The target was a hydrogenase maturation protease from Planctomycetaceae: MSEIRKQSRQPTMLIAGLGSSHGDDQFGWEVIDRLQGCDVRLKKITHSQALLNHLDTITHLIICDANSETSHEPGEIACYTWPQLPELQRIPASSHASSLTGTLELATETFPDLMKIHIWTVTGKNWEPLSSMSPQVLSAAKDVAELLQRNEIEPHTRGLQNPQFNRVGEFDA

The starting binder was a nanobody, numbered here sequentially along its chain: DVQLQESGGGLVQAGGSLRLSCAASGSVDSFFQMGWWRQAPGKEREFVARIYLSRITNLADSVKGRFTISIDSAENTLALQMNRLKPEDTAVYYCFARDPGDYWGQGTQVTVSS

In silico complex, binder last:
Amino acid sequence: MSEIRKQSRQPTMLIAGLGSSHGDDQFGWEVIDRLQGCDVRLKKITHSQALLNHLDTITHLIICDANSETSHEPGEIACYTWPQLPELQRIPASSHASSLTGTLELATETFPDLMKIHIWTVTGKNWEPLSSMSPQVLSAAKDVAELLQRNEIEPHTRGLQNPQFNRVGEFDA
Amino acid sequence: DVQLQESGGGLVQAGGSLRLSCAASGSVDSFFQMGWWRQAPGKEREFVARIYLSRITNLADSVKGRFTISIDSAENTLALQMNRLKPEDTAVYYCFARDPGDYWGQGTQVTVSS
Repeated sequence: MSEIRKQSRQPTMLIAGLGSSHGDDQFGWEVIDRLQGCDVRLKKITHSQALLNHLDTITHLIICDANSETSHEPGEIACYTWPQLPELQRIPASSHASSLTGTLELATETFPDLMKIHIWTVTGKNWEPLSSMSPQVLSAAKDVAELLQRNEIEPHTRGLQNPQFNRVGEFDA
Repeated sequence: DVQLQESGGGLVQAGGSLRLSCAASGSVDSFFQMGWWRQAPGKEREFVARIYLSRITNLADSVKGRFTISIDSAENTLALQMNRLKPEDTAVYYCFARDPGDYWGQGTQVTVSS
């Protein structure tokens, strides 16, 4: 019964943007567009259930989604670590909110390699069909993309460039 | 559970400078967001500046170029450097932190005389 078996799998990251083409609901998709070219898996999704089609080898899941949280200002960013969020208002009450919680519960039961889930949100104010993002939310998407690159993607990429360090030898240094 | 304590407020002439500090009972580097809001008499509390993960700063348009937000990890404080102060900057300034709950300081008065 060795812990080495659990550590032999290479970390694999998926960043998913949950959204649509309507106003500030474009936030998640905008973050994904700004991450194009990074050496991680990127997906735009419209419904949280679509995540289940992409998790087979994923160890680290990051979700970007807009919400209508009234206690936050438009453009305000938050980050949650699943399942540390059972306060219901952490998952937005938008059209996506209730299905995301159920999807993540199922994902953690179904995909045993899934070790870490972060949910990055922005508070939106404009949901008009096919309208542009508000300036605050567009600015937030830029900030989230930069934070993800520096705090999540860059450390992950360094590990991939030295795969022996990420397997067994890395932990001896 | 987190306690925030502001200091550095006071009276200053227009064009002058002040530096506000906010001491925190938890590590300032561990909060997802820290920031400053202010409330002038008869107005609602308004956003001034914030910092995400000790890295990305946002400033309100009205203070860009004049105010700077920073974290001093050695002193475990959040700071707001306020330069070229205007009478319109007169307000009670509140330290704020989020992780994941919201925490507010008691506020410190800044008065800018013309």

Every structure and binding outcome that follows was computed, and none was measured in an experiment.

The first variant changed the binder's tyrosine 52 to valine and arginine 55 to tyrosine, and was predicted to grip the target far more loosely than the starting design. In CDR2, Tyr52 had rested against the target's Ile77 and hydrogen-bonded to its backbone, while Arg55 had reached the target's Leu147, Arg150 and Asn151. No reliable pose emerged, but valine lacked both the reach and the hydroxyl for that backbone bond, a plausible cost. The starting design remained the parent sequence.

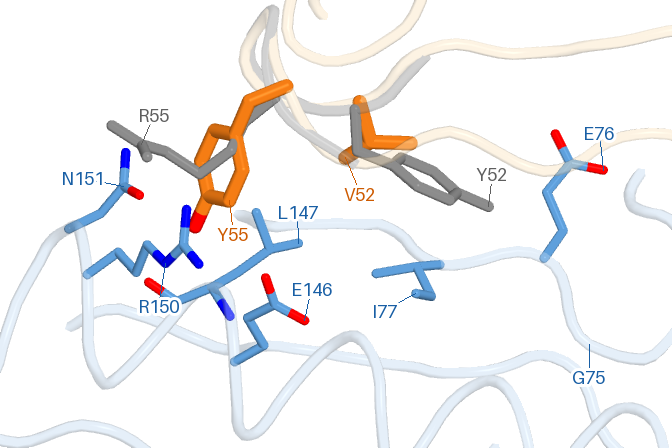
Tyrosine 52 to valine and arginine 55 to tyrosine, overlaid on the parent pose near target Ile77, Arg150 and Asn151, with old side chains gray, new ones orange and target residues blue. These views use one predicted model apiece and draw its polar contacts as dashes; the text follows the consensus of the predictions, so the two can differ.

Compared with the parent sequence, the binder carrying leucine 53 to valine and isoleucine 56 to alanine showed a large loss of predicted affinity. Both CDR2 residues had leaned on a target helix, Leu53 against its Leu147 and Ile56 against its Asp143, Glu146 and Leu147. The variant could not be placed with confidence; the shorter side chains may have left that helix poorly covered.

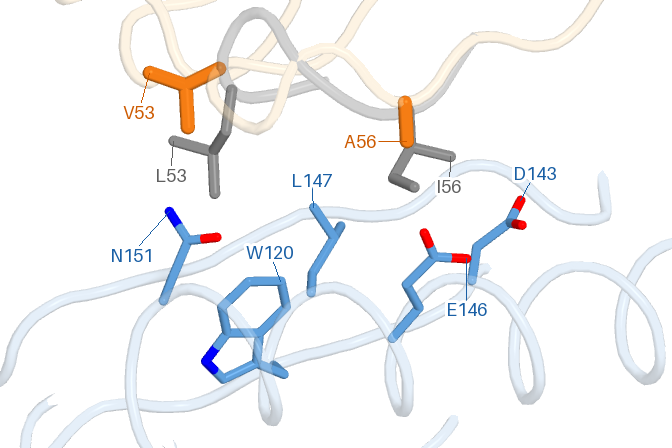
Leucine 53 to valine and isoleucine 56 to alanine, overlaid on the parent pose beside target Asp143, Glu146 and Leu147.

Mutating aspartate 29 to phenylalanine and arginine 55 to glutamine yielded a tighter binder in the prediction. Gln55 kept the hydrogen bond to the target's Asn151 and still lay against its Arg150, but no longer brought a second positive charge close by. Relief of that repulsion was a likely explanation, since position 29 in CDR1 had no steady contact before or after, although neither mutation was tested alone. Both entered the parent sequence.

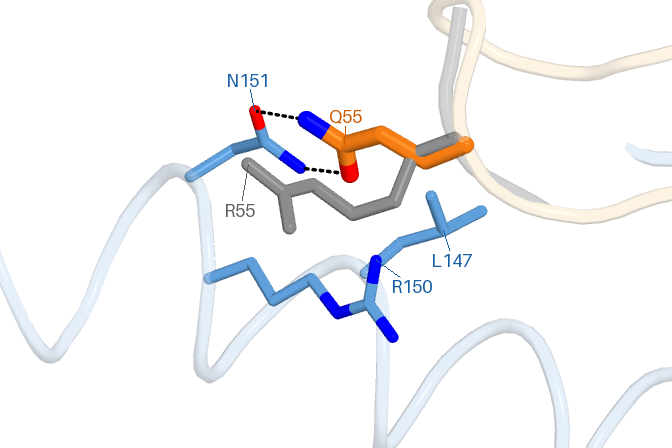
Arginine 55 to glutamine, with target Leu147, Arg150 and Asn151.

Once phenylalanine 32 to tyrosine and phenylalanine 96 to valine were introduced, the binder was expected to hold the target much more loosely than its parent. Phe32 in CDR1 had nestled against the target's strand residues Ile77, Ala78, Cys79 and Trp120, a largely nonpolar patch where a hydroxyl might be costly to bury. Phe96 in CDR3 had no lasting target contact but may have supported its loop. Without a dependable pose, both ideas stayed tentative.

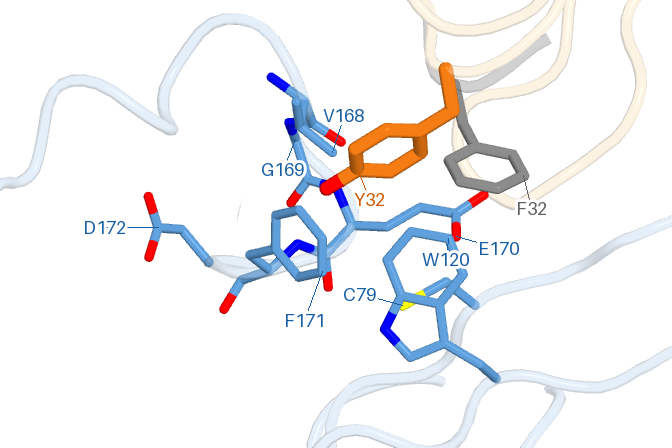
Phenylalanine 32 to tyrosine, overlaid on the parent pose near target Cys79, Trp120 and Val168.

Relative to the same parent, the variant with glutamine 55 to glutamate and glycine 101 to lysine suffered a steep drop in computed affinity. Gln55 had touched the target's Arg150 and bonded to its Asn151, while Gly101 in CDR3 had no steady partner. A negative charge beside that arginine might have looked attractive, but no convincing pose appeared, and the old contacts did not explain the loss.

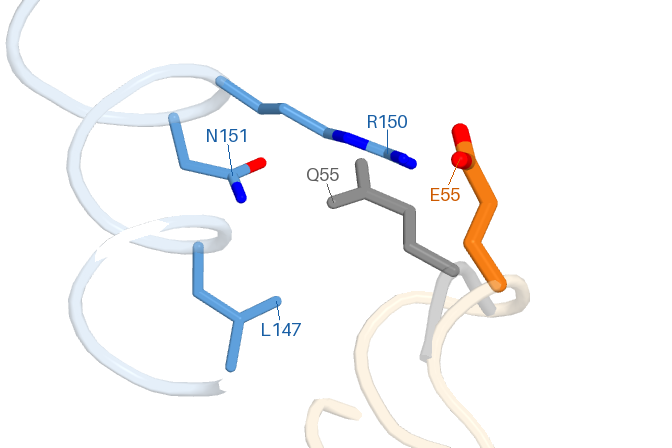
Glutamine 55 to glutamate, overlaid on the parent pose beside target Leu147, Arg150 and Asn151.

Changing aspartate 99 to tryptophan and proline 100 to glutamine produced a binder modelled as tighter. Neither CDR3 position had engaged the target consistently. Now Trp99 lay against Val168, Gly169 and Phe171 in the target's C-terminal loop, and Gln100 grazed the target's Gln84. The binder's Val2 and Ser30 also closed onto that Phe171. The broad indole ring probably helped assemble a nonpolar cluster, though removing proline could also have mattered. This variant became the parent sequence.

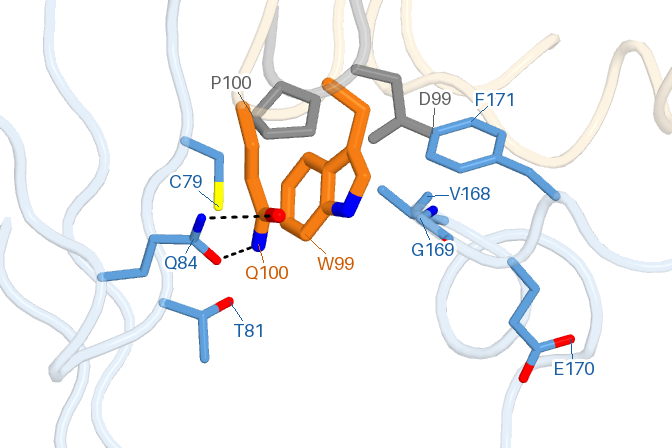
Aspartate 99 to tryptophan and proline 100 to glutamine, with target Gln84, Val168, Gly169 and Phe171.

With serine 30 changed to histidine and phenylalanine 32 to asparagine, the predicted grip became far looser. Ser30 had touched the target's Phe171, and Phe32 had covered the patch around the target's Cys79 and Trp120. The new pose was uncertain, but a small polar asparagine seemed a poor substitute for the ring, and histidine may have crowded the target loop.

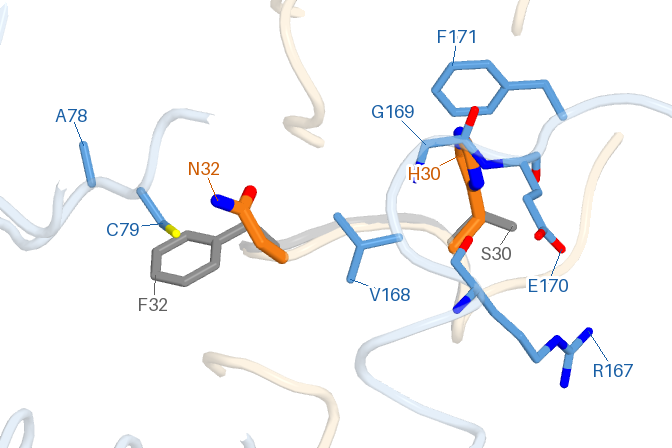
Serine 30 to histidine and phenylalanine 32 to asparagine, overlaid on the parent pose near target Ala78, Cys79 and Phe171.

Against the parent sequence, the binder bearing phenylalanine 32 to tryptophan and tryptophan 99 to phenylalanine showed a loss of predicted affinity. Trp32 kept the same neighbours and added a hydrogen bond to the backbone of target Ile77, while the binder's Phe47 and Arg50 picked up target Glu73. However, Phe99 missed the target's Phe171, as did Val2 and Ser30, and Leu53 left the target's Asn151. The lost packing apparently outweighed the new contacts.

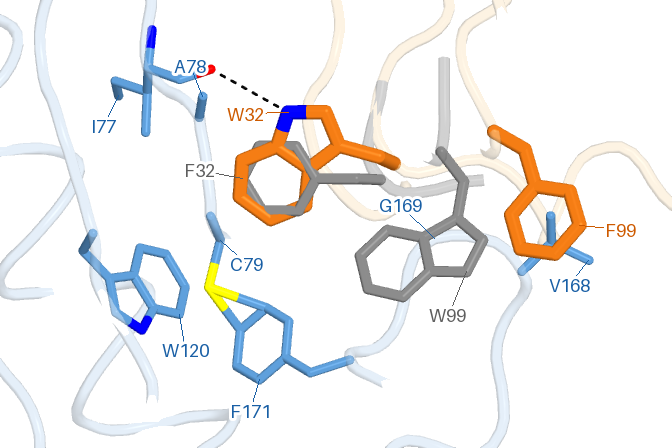
Phenylalanine 32 to tryptophan and tryptophan 99 to phenylalanine, with target Ile77, Trp120, Val168 and Phe171.

Mutating phenylalanine 29 to leucine and tyrosine 52 to methionine gave a much looser binder by computation, with no trustworthy pose. In this parent, Phe29 had come to rest on the target's Arg167, and Tyr52 spanned the target's Ile77 and Leu147. Methionine offered nonpolar bulk but could not reproduce tyrosine's bond to the target backbone, and leucine offered arginine no flat ring. Either could have contributed.

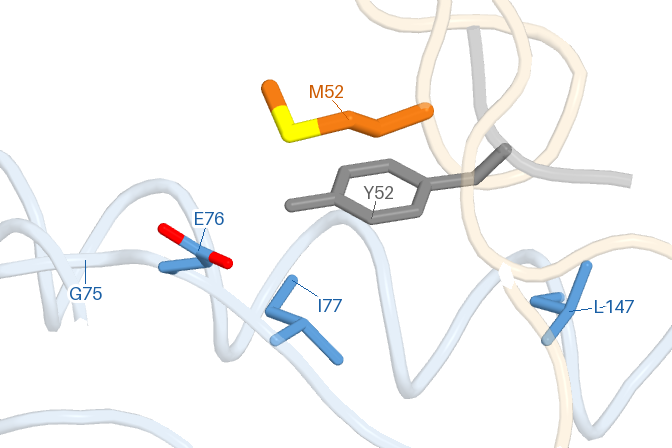
Tyrosine 52 to methionine, with target Glu76, Ile77 and Leu147.

After phenylalanine 29 was changed to serine and glutamine 55 back to arginine, the binder was predicted to hold on far more weakly. Ser29 gave up the target's Arg167 and only brushed its Gln164, while Arg55 again placed a positive charge beside target Arg150. The binder shifted, separating its Val2 and Ser30 from target Phe171 and its Gln33 from target Glu76. This fitted the repulsion argument, though the missing ring may have mattered too.

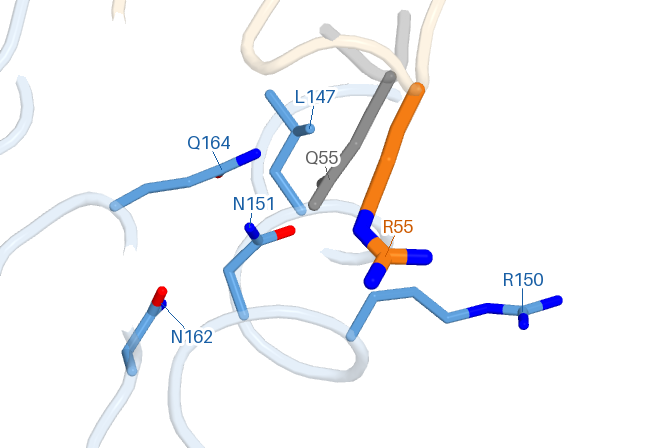
Glutamine 55 to arginine, with target Arg150, Asn151 and Gln164.

In comparison with its parent, the variant carrying phenylalanine 31 to arginine and serine 54 to methionine showed sharply lower modelled affinity. Phe31 had lain against the target's Phe171, and Ser54 had skimmed the target's Gln164; neither replacement found a steady partner. The pose moved, pulling Val2 and Ser30 off target Phe171 and Trp99 off target Val168. Exchanging a ring for a charge plausibly unsettled that whole cluster.

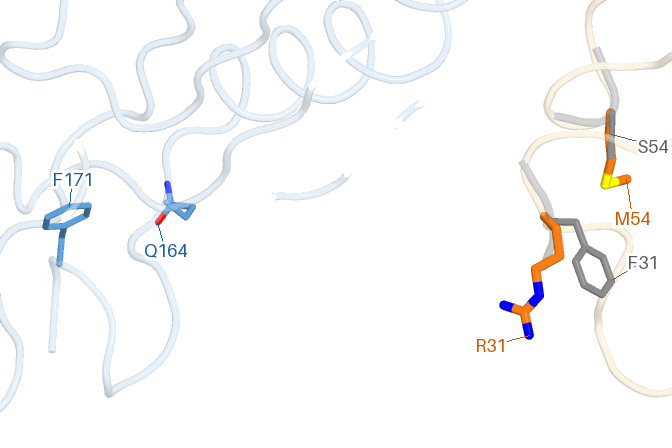
Phenylalanine 31 to arginine and serine 54 to methionine, with target Gln164 and Phe171.

Serine 30 to alanine and arginine 98 to glutamine, applied together, yielded a binder predicted to be tighter. Ala30 stayed against the target's Phe171 and formed a backbone-to-backbone hydrogen bond with its Gly169. In CDR3, Gln98 settled on target Ala78, giving up arginine's hydrogen bond to target His72 and salt bridge to target Glu76. Meanwhile, the target's Glu73 gained packing from the binder's Phe47 and a salt bridge from Arg50, and Trp99 reached target Thr81. The smaller side chains may have let the surfaces seat more closely. Both mutations joined the parent sequence.

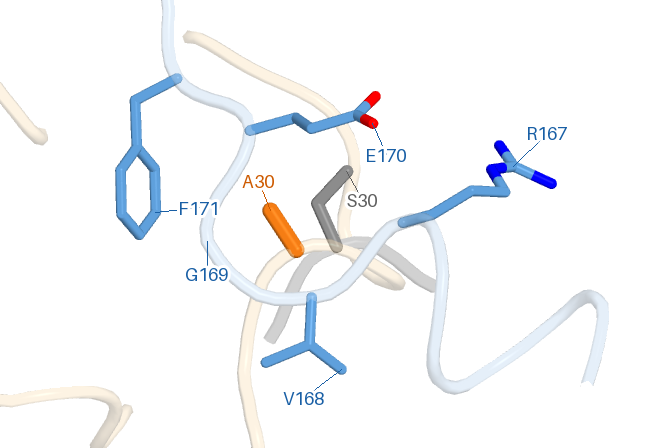
Serine 30 to alanine, with target Val168, Gly169 and Phe171.

Once phenylalanine 32 to tyrosine and serine 54 to aspartate were made, the expected grip was far looser than the new parent's. Tyr32 hydrogen-bonded to the target's Thr81 and kept its Cys79, but traded its Ile77, Ala78 and Trp120 for Phe165 and Val168. Asp54, like serine, merely grazed target Gln164. The binder's Leu53 gained a backbone bond to that glutamine but lost target Leu147, and Trp99 lost target Cys79 and Thr81. Satisfying the hydroxyl may have displaced better packing, though the added charge could not be excluded.

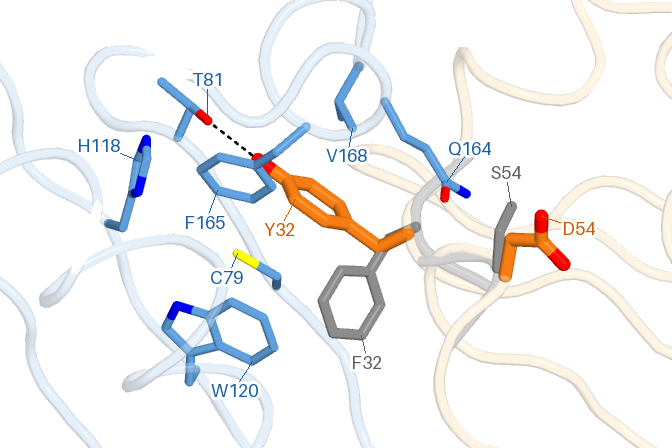
Phenylalanine 32 to tyrosine and serine 54 to aspartate, with target Cys79, Thr81, Gln164 and Phe165.

Set beside the parent sequence, the binder with serine 27 to arginine and phenylalanine 96 to leucine showed a large fall in predicted affinity. Ser27 had hydrogen-bonded to the target's Arg167, while Phe96 had only lightly touched the target's Glu76. No pose was secure, but two neighbouring arginines might have repelled each other, and CDR3 might have lost internal support.

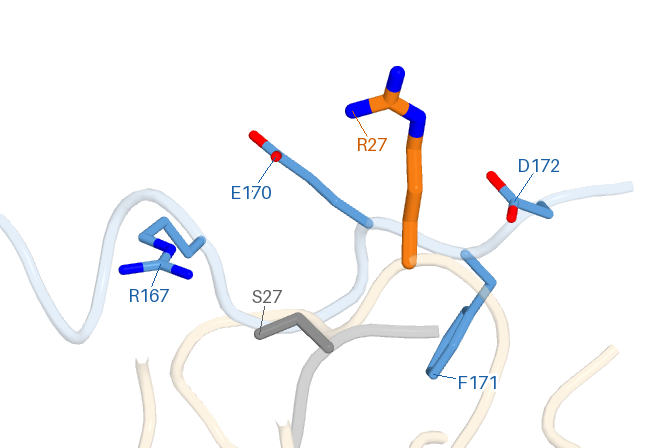
Serine 27 to arginine, overlaid on the parent pose near target Arg167, Glu170 and Phe171.

Changing tyrosine 52 to phenylalanine and phenylalanine 96 to tyrosine made for a far looser binder in the prediction, again without a clear pose. Phe52 kept the ring but lacked a hydroxyl to bond with the backbone of target Ile77, suggesting that this bond mattered. Yet Phe96, despite its faint contact with target Glu76, had been replaced only in variants that fared badly, so the blame could not be assigned.

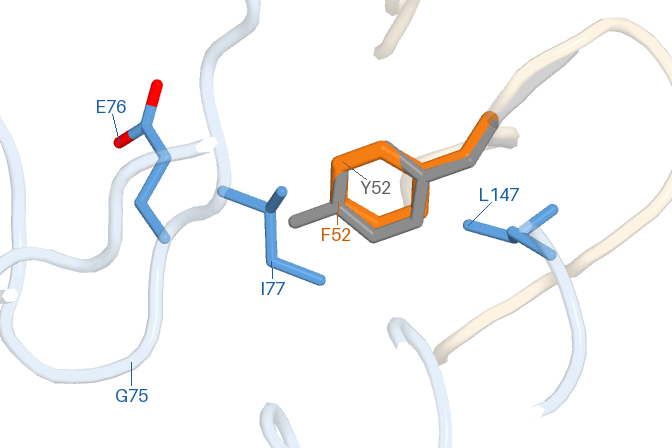
Tyrosine 52 to phenylalanine, overlaid on the parent pose beside target Glu76, Ile77 and Leu147.

The best design overall therefore carried Phe29, Ala30, Gln55, Gln98, Trp99 and Gln100. It was predicted to bind far better than the starting nanobody, with a confidently modelled interface, and its sequence was: DVQLQESGGGLVQAGGSLRLSCAASGSVFAFFQMGWWRQAPGKEREFVARIYLSQITNLADSVKGRFTISIDSAENTLALQMNRLKPEDTAVYYCFAQWQGDYWGQGTQVTVSS

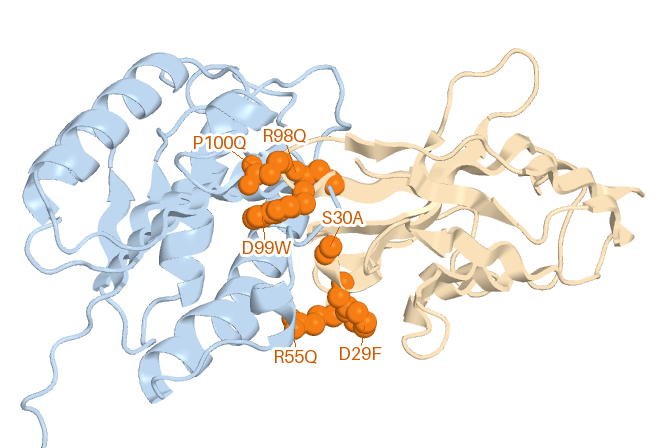
The whole final complex, with the target pale blue, the binder pale orange and side chains that differ from the start as orange spheres.

The predictions favored a binder that held the target's strands, helix and C-terminal loop together. On the strands, they favored a plain phenyl ring at binder position 32 and a tyrosine at 52 able to bond with the backbone. Along the helix, they favored the nonpolar bulk of Leu53 and Ile56, with a neutral, hydrogen-bonding Gln55 beside target Arg150. Around the loop's Phe171, they favored the binder's large Trp99, aromatic Phe31 and small Ala30, while Ser27 and Phe29 met target Arg167. A neutral Gln98 accompanied a salt bridge from the binder's Arg50 to target Glu73.

They disfavored either charge at binder position 55, polar or larger residues at 32, shorter ones at 53 and 56, arginine at 27 or 31, and replacement of Tyr52, Phe96 or Trp99. Because the mutations always came in pairs, each of these preferences remained an inference.